Q: The target is a META domain-containing protein from Mongoliibacter ruber, possibly just one domain of it, and the binder is a 70-residue minibinder.

Target sequence: MNACNTDEFEGCPLSYTVKTGDFDLTNSWAFVGFRTKGAGGIDFPPCDTYAGAAVTLGKVNLTFTQNPSSQENGFFEFAGASVVNSFTGSYRTFGNGRIEALNRLAITLIAGNEVLSNYENRYLQGLRNMESYRIQNNMLMIAFNGDLEEMIFVLIES

Starting design: MSKNKKSVKIQFYEKDGKSYAFKVTKDGDKVKATLYDLDDDKIIASADDEDLLKEALKALGFKPLFKKKQ

Predicted starting complex, target first:
Amino acid sequence: MNACNTDEFEGCPLSYTVKTGDFDLTNSWAFVGFRTKGAGGIDFPPCDTYAGAAVTLGKVNLTFTQNPSSQENGFFEFAGASVVNSFTGSYRTFGNGRIEALNRLAITLIAGNEVLSNYENRYLQGLRNMESYRIQNNMLMIAFNGDLEEMIFVLIES
Amino acid sequence: MSKNKKSVKIQFYEKDGKSYAFKVTKDGDKVKATLYDLDDDKIIASADDEDLLKEALKALGFKPLFKKKQ
Repeated sequence: MNACNTDEFEGCPLSYTVKTGDFDLTNSWAFVGFRTKGAGGIDFPPCDTYAGAAVTLGKVNLTFTQNPSSQENGFFEFAGASVVNSFTGSYRTFGNGRIEALNRLAITLIAGNEVLSNYENRYLQGLRNMESYRIQNNMLMIAFNGDLEEMIFVLIES
Repeated sequence: MSKNKKSVKIQFYEKDGKSYAFKVTKDGDKVKATLYDLDDDKIIASADDEDLLKEALKALGFKPLFKKKQ
């Protein structure tokens, strides 16, 4: 008997309950997944990320803060939880939707399996290579890879 | 007192190689469902009923996005 098949969702979020109201970049965001601009589909985190059948909104997340970075003058801290590890990084904005992150991240050293680790590396590399962002009514889209790809986030309660 | 019972749900759909965000806003008894085109950054459909819009999208060939098996 097949307990799992392609017609059914198994422990991954297909729906996000998000905070309402006006918001800006300096909020806490739940990661949805990656997309390629002009293409269909979203590359969601592996289901193992969400601890089986229980959906935990915001397990993979990102918070942009107004705390000055200890790495570089003019930068502020961002932080969050990735697929396996937690991280802290530094960012700045330019007032026109452009955003820059410093390449150096402080990352915890928890080992994950190959699937989780590969996805985590992609997520963290996307954050290192942020180019621009836009906020559209409860969603944050961060472009990277020469504006070919986006990370999609939804607003969560802080 | 608690001023509102606002909630927002977001689900993702695709059609013809494009991705969309389906959003349902509930504000007390008022419901609004919208479909956002993630490439054009605009609402391309709306309704005052979640199920009404979902059925319309299904009839038009939009498919909800599910997790990828990994």

How does the starting design sit?

A: Its first strand pairs with the target's backbone at Tyr16 and Val18. The binder's Phe12 lies among hydrophobic side chains, its Asp39 and Asp41 form salt bridges with the target's Arg35 and Arg134, and its tail reaches the target's Cys12 and Cys47. All structures and effects on binding here are computed, not measured. Each round alters the template, meaning the best design so far, and is compared with it.

Q: The opening swap is valine 8 to methionine. The binder's Val8 pairs its backbone with the target's Val18 and rests against Val18 and Thr20. What happens?

A: The modelled interface holds level, so the template stays. Met8 keeps the same contacts, and the backbone pairing presumably depends little on which of these side chains is present.

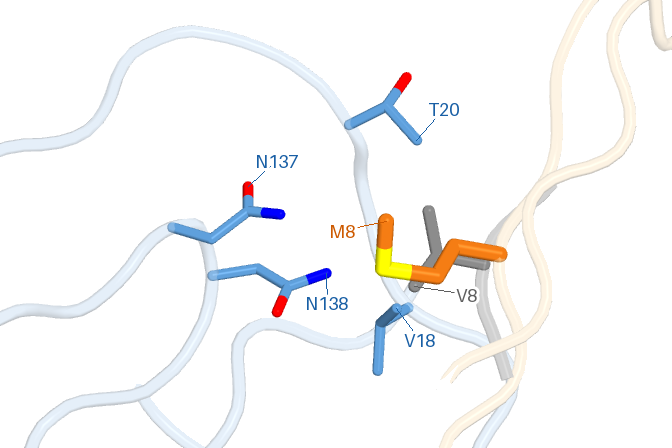
Valine 8 to methionine near the target's Val18 and Thr20, with the old side chain gray, the new one orange and target residues blue. Dashes in these pictures mark polar contacts in a single prediction; some don't hold up in repeat predictions, and the text doesn't count them.

Q: What about leucine 38 to tryptophan? This loop leucine touches the target's Arg35 and Met139, and its backbone hydrogen-bonds to Arg134.

A: The variant underperforms badly in silico and is dropped. No reliable bound arrangement emerges, so its contacts are unknown. The large indole may not fit where leucine does.

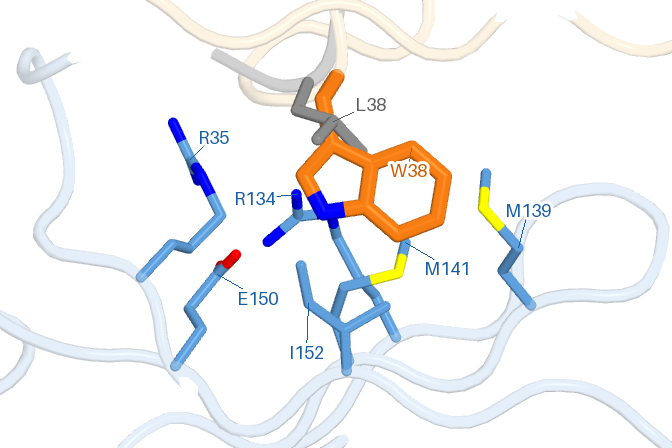
Leucine 38 to tryptophan, overlaid on the template's pose near the target's Arg35, Arg134 and Met139.

Q: Now serine 7 to glutamate with isoleucine 10 to asparagine, both in the first strand. Ser7 grazes the target's Thr20, while Ile10 pairs with Tyr16 and nestles against Val18 and Met139.

A: The modelled interface deteriorates sharply, the binder cannot be placed with confidence, and neither swap is kept. A polar amide between two hydrophobic neighbours is the likelier culprit, though the swaps are not tested separately.

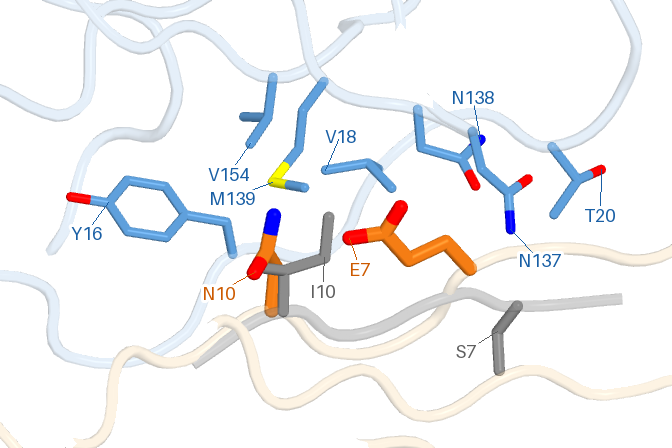
Isoleucine 10 to asparagine and serine 7 to glutamate, overlaid on the template's pose near the target's Tyr16, Val18, Thr20 and Met139.

Q: And lysine 67 to glycine? That tail lysine leans on the target's Cys12 and Cys47.

A: This design outperforms the template in silico and replaces it. Gly67 makes a backbone hydrogen bond with Cys12, and the binder's Lys68 gains one with Cys47. With no side chain and more backbone freedom, glycine probably lets the tail lie close enough to form both.

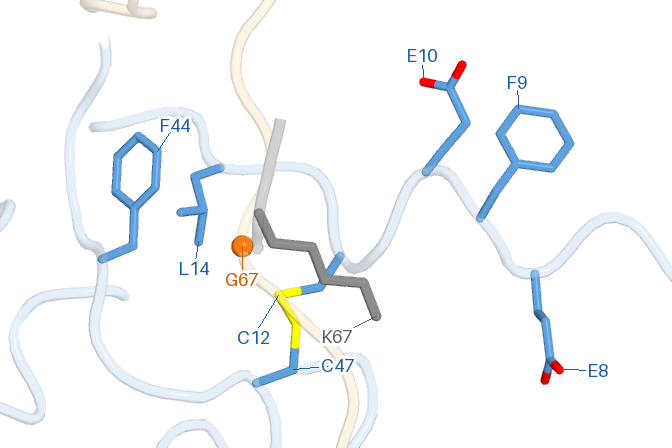
Lysine 67 to glycine near the target's Cys12, Phe44 and Cys47.

Q: Take leucine 38 to histidine with phenylalanine 66 to tyrosine. Leu38 still sits by the target's Arg35 and Met139, and Phe66 now lies along its loop from Glu10 to Pro13.

A: The pair underperforms by a wide margin in silico, gives no dependable complex and is discarded. Both swaps add polarity, and either could be responsible. Like tryptophan, histidine may be a poor shape for the leucine's place.

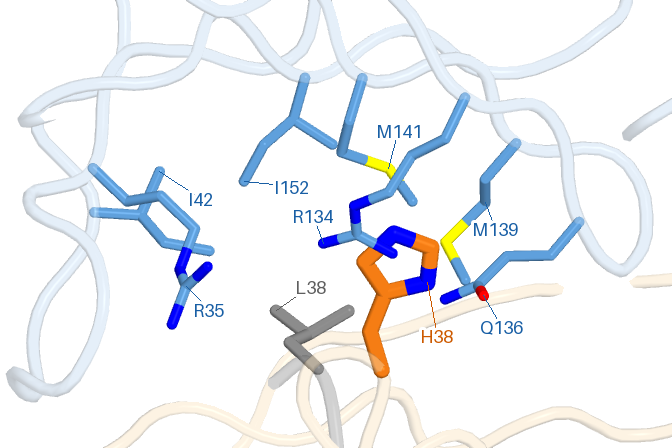
Leucine 38 to histidine, overlaid on the template's pose near the target's Arg35, Arg134 and Met139.

Q: What does phenylalanine 12 to serine do? The binder's ring is surrounded by the target's Tyr16, Val32, Ile42, Phe44, Met139 and Ile152.

A: The modelled interface deteriorates severely, with no trustworthy placement, so Phe12 stays. Small, polar serine would probably leave that hydrophobic pocket mostly empty.

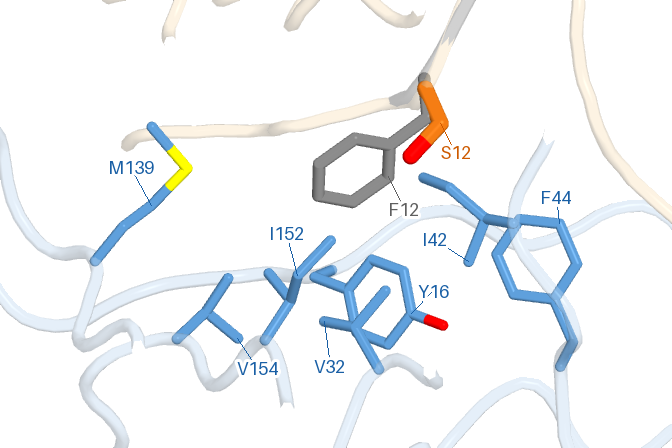
Phenylalanine 12 to serine, overlaid on the template's pose among the target's Tyr16, Val32, Ile42, Phe44, Met139 and Ile152.

Q: Next door is glutamine 11 to threonine. Gln11 touches only the target's Ser15.

A: In silico it is a tie, and the template stands. Threonine touches Ser15 too. Side chains alternate sides along a strand, so this one likely points away from the pocket holding Phe12.

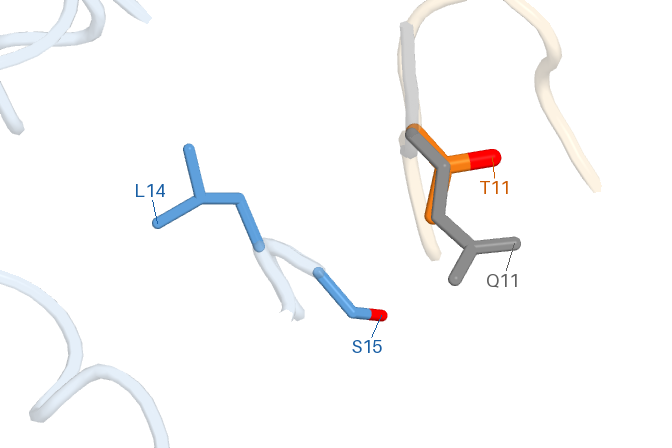
Glutamine 11 to threonine beside the target's Leu14 and Ser15.

Q: How about valine 8 to phenylalanine with phenylalanine 66 to threonine? Val8 meets the target's Val18 and Thr20, and Phe66 covers Glu10 through Pro13.

A: The modelled interface is about the same, and neither is adopted. Phe8 also reaches the target's Asn138, while Thr66 only brushes Gly11, Cys12, Leu14 and Phe44. A gain may offset a loss, or both swaps may matter little.

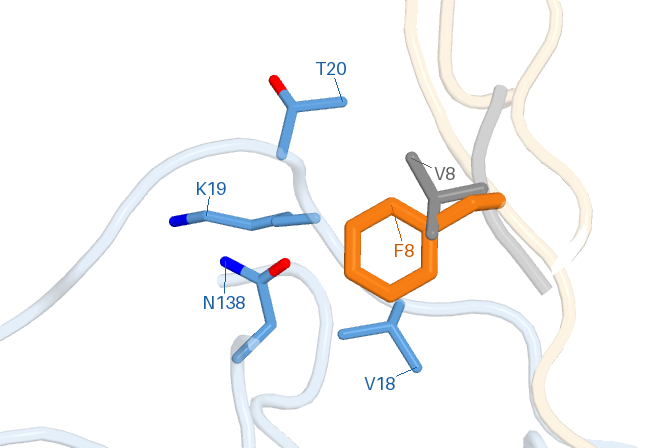
Valine 8 to phenylalanine near the target's Val18, Thr20 and Asn138.

Q: Then phenylalanine 12 to tyrosine with lysine 69 to isoleucine. Phe12 occupies the hydrophobic pocket, and the tail's Lys69 rests on the target's Cys47.

A: Together they underperform heavily in silico, leaving the binder's position uncertain and the template in place. Burying tyrosine's hydroxyl among greasy side chains could be costly, but Ile69 may share the blame.

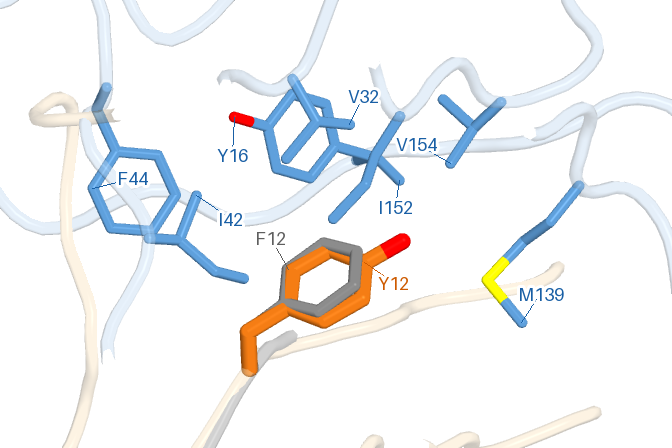
Phenylalanine 12 to tyrosine, overlaid on the template's pose among the target's Tyr16, Val32, Ile42, Phe44 and Ile152.

Q: What of aspartate 41 to asparagine? In the template, this loop residue lies against the target's Gln136.

A: The modelled interface deteriorates greatly, no convincing complex forms, and Asp41 is retained. The Gln136 contact alone does not explain that. Asparagine has nearly the same shape but no charge, so it may forfeit the attraction to the target's Arg134 seen in the starting design.

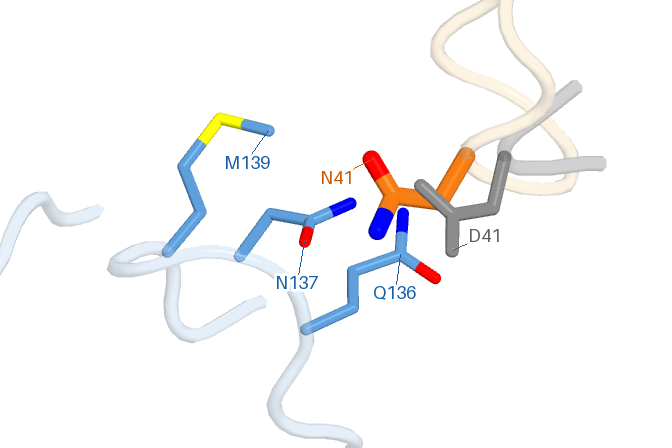
Aspartate 41 to asparagine, overlaid on the template's pose near the target's Gln136, Asn137 and Met139.

Q: Consider glutamate 14 to histidine. The binder's Glu14 touches the target's Gly40 and hydrogen-bonds to the backbone of Gly41.

A: It performs on a par in silico and is not taken up. His14 just skims Gly41, while the binder's Lys23 and Tyr36 gain hydrogen bonds to the target's Asn137 and Gln136. Either the lost bond is dispensable or these make up for it.

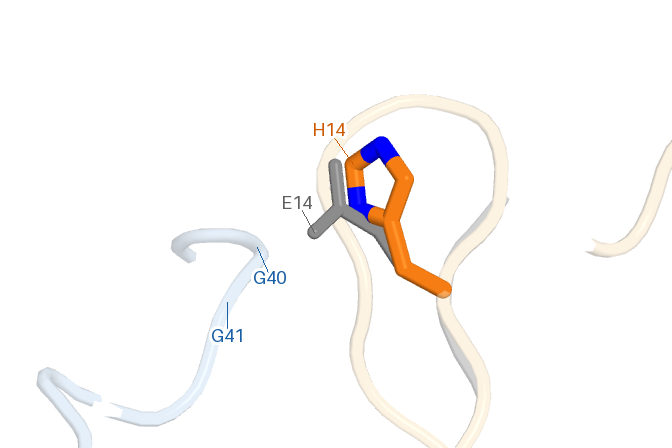
Glutamate 14 to histidine beside the target's Gly40 and Gly41.

Q: And glutamine 11 to glutamate, again starting from that lone contact with the target's Ser15?

A: The modelled interface is essentially unchanged, as is the template. Glu11 adds a hydrogen bond to Ser15, but if the spot is exposed, water may satisfy both partners just as well.

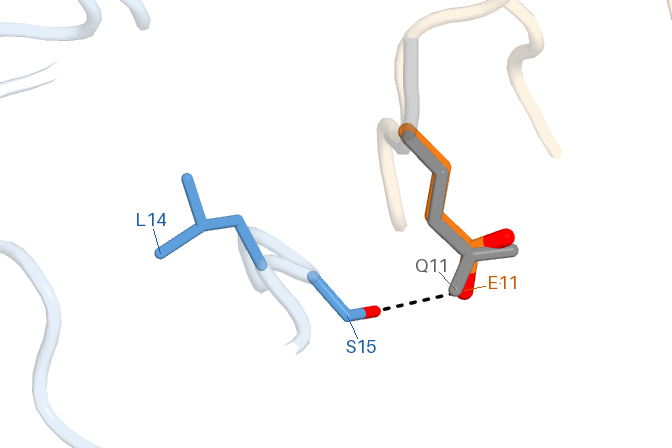
Glutamine 11 to glutamate beside the target's Leu14 and Ser15.

Q: Here valine 8 to methionine comes with phenylalanine 22 to leucine. Val8 lies on the target's Val18 and Thr20, while Phe22, in the second strand, has no lasting contact with the target.

A: The modelled interface improves, and both swaps enter the template. Met8 now extends to the target's Asn138, and Leu22 still makes no consistent contact. Methionine alone changed little on the starting design, and Phe8 reached Asn138 without a net gain, so the contacts do not settle the cause. Leu22 might adjust the binder's own packing, but neither swap can take the credit.

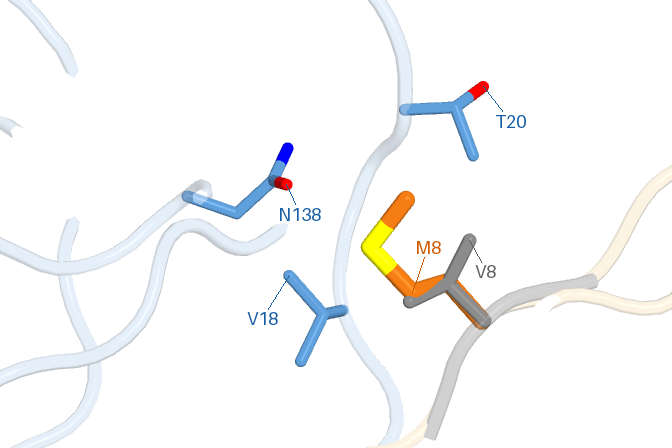
Valine 8 to methionine near the target's Val18, Thr20 and Asn138.

Q: What follows from tyrosine 36 to methionine? Tyr36, in the third strand, touches the target's Asn137 and hydrogen-bonds to it.

A: It outperforms the template by a large margin in silico and takes over. Met36 settles against the target's Gln136. The binder's Lys23 now touches Met139, and Leu38 gains a backbone hydrogen bond to Arg35 while leaving Met139. Met8 loses its touch on Asn138. A slimmer, flexible side chain may let the sheet seat better, which would outweigh the lost hydrogen bond.

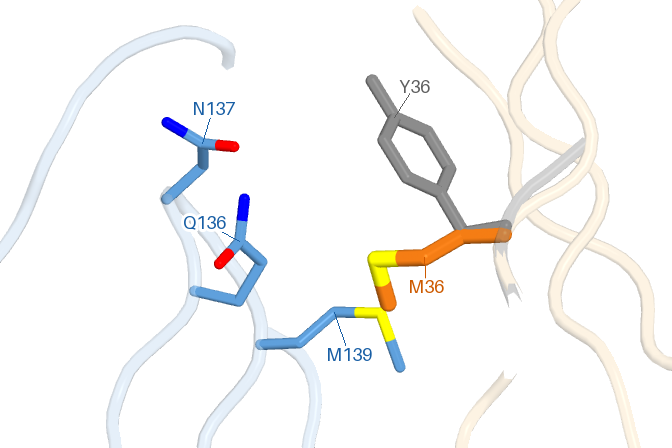
Tyrosine 36 to methionine near the target's Gln136, Asn137 and Met139.

Q: How does glutamine 11 to threonine fare on this template, where Gln11 still meets the target's Ser15?

A: It draws level in silico, so glutamine remains. Threonine keeps the contact, another sign that this position is tolerant.

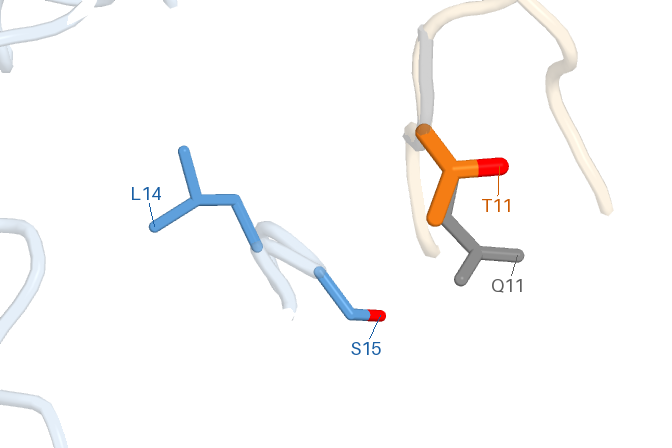
Glutamine 11 to threonine next to the target's Leu14 and Ser15.

Q: What about glycine 67 to lysine with lysine 69 to glutamate? Gly67 bonds to the backbone of the target's Cys12, and Lys69 lies against Phe9 and Cys47.

A: The modelled interface deteriorates steeply, and both swaps are set aside. Lys67 touches Cys12, Phe44 and Cys47, but the backbone bonds from binder positions 67 and 68 disappear. Glu69 also brings a negative charge near the target's Glu10. Both effects probably hurt, in unknown proportions.

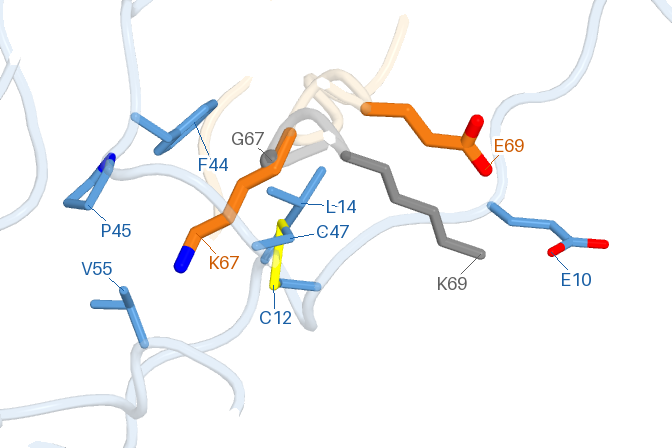
Glycine 67 to lysine and lysine 69 to glutamate near the target's Glu10, Cys12, Phe44 and Cys47.

Q: Which design comes out best overall?

A: The one carrying Met8, Leu22, Met36 and Gly67. It far outperforms the start in silico, and its interface is predicted with confidence.

Final design: MSKNKKSMKIQFYEKDGKSYALKVTKDGDKVKATLMDLDDDKIIASADDEDLLKEALKALGFKPLFGKKQ

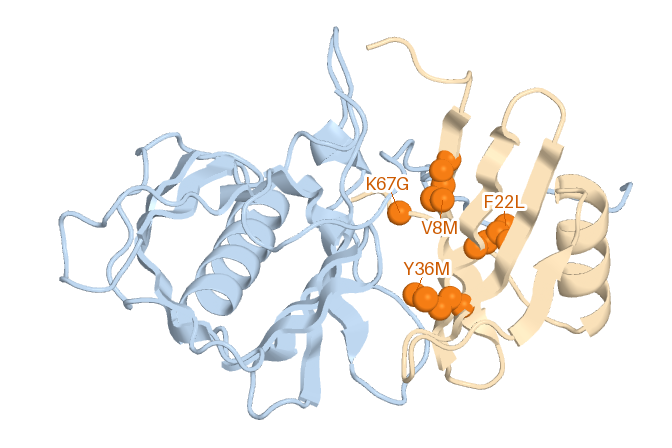
The whole final complex, with the target pale blue, the binder pale orange and side chains that differ from the start as orange spheres.

Q: So what does this target want from a binder?

A: The predictions favor a strand paired with the target's Tyr16 and Val18, carrying phenylalanine at binder position 12 for the hydrophobic pocket and, less certainly, a nonpolar residue at 10. They favor methionine over tyrosine at 36, leucine at 38, and aspartates at 41 and the untested 39, facing the target's Arg134 and Arg35. In the tail, glycine at 67 appears to permit backbone bonds to the target's Cys12 and Cys47. Binder positions 8, 11 and 14 tolerate the alternatives tried.

They argue against a small polar residue at 12, tryptophan at 38, losing the charge at 41 and lysine at 67. On the weaker evidence of paired swaps, they also discourage asparagine at 10, tyrosine at 12, histidine at 38 and an acidic residue at 69, near the target's Glu10.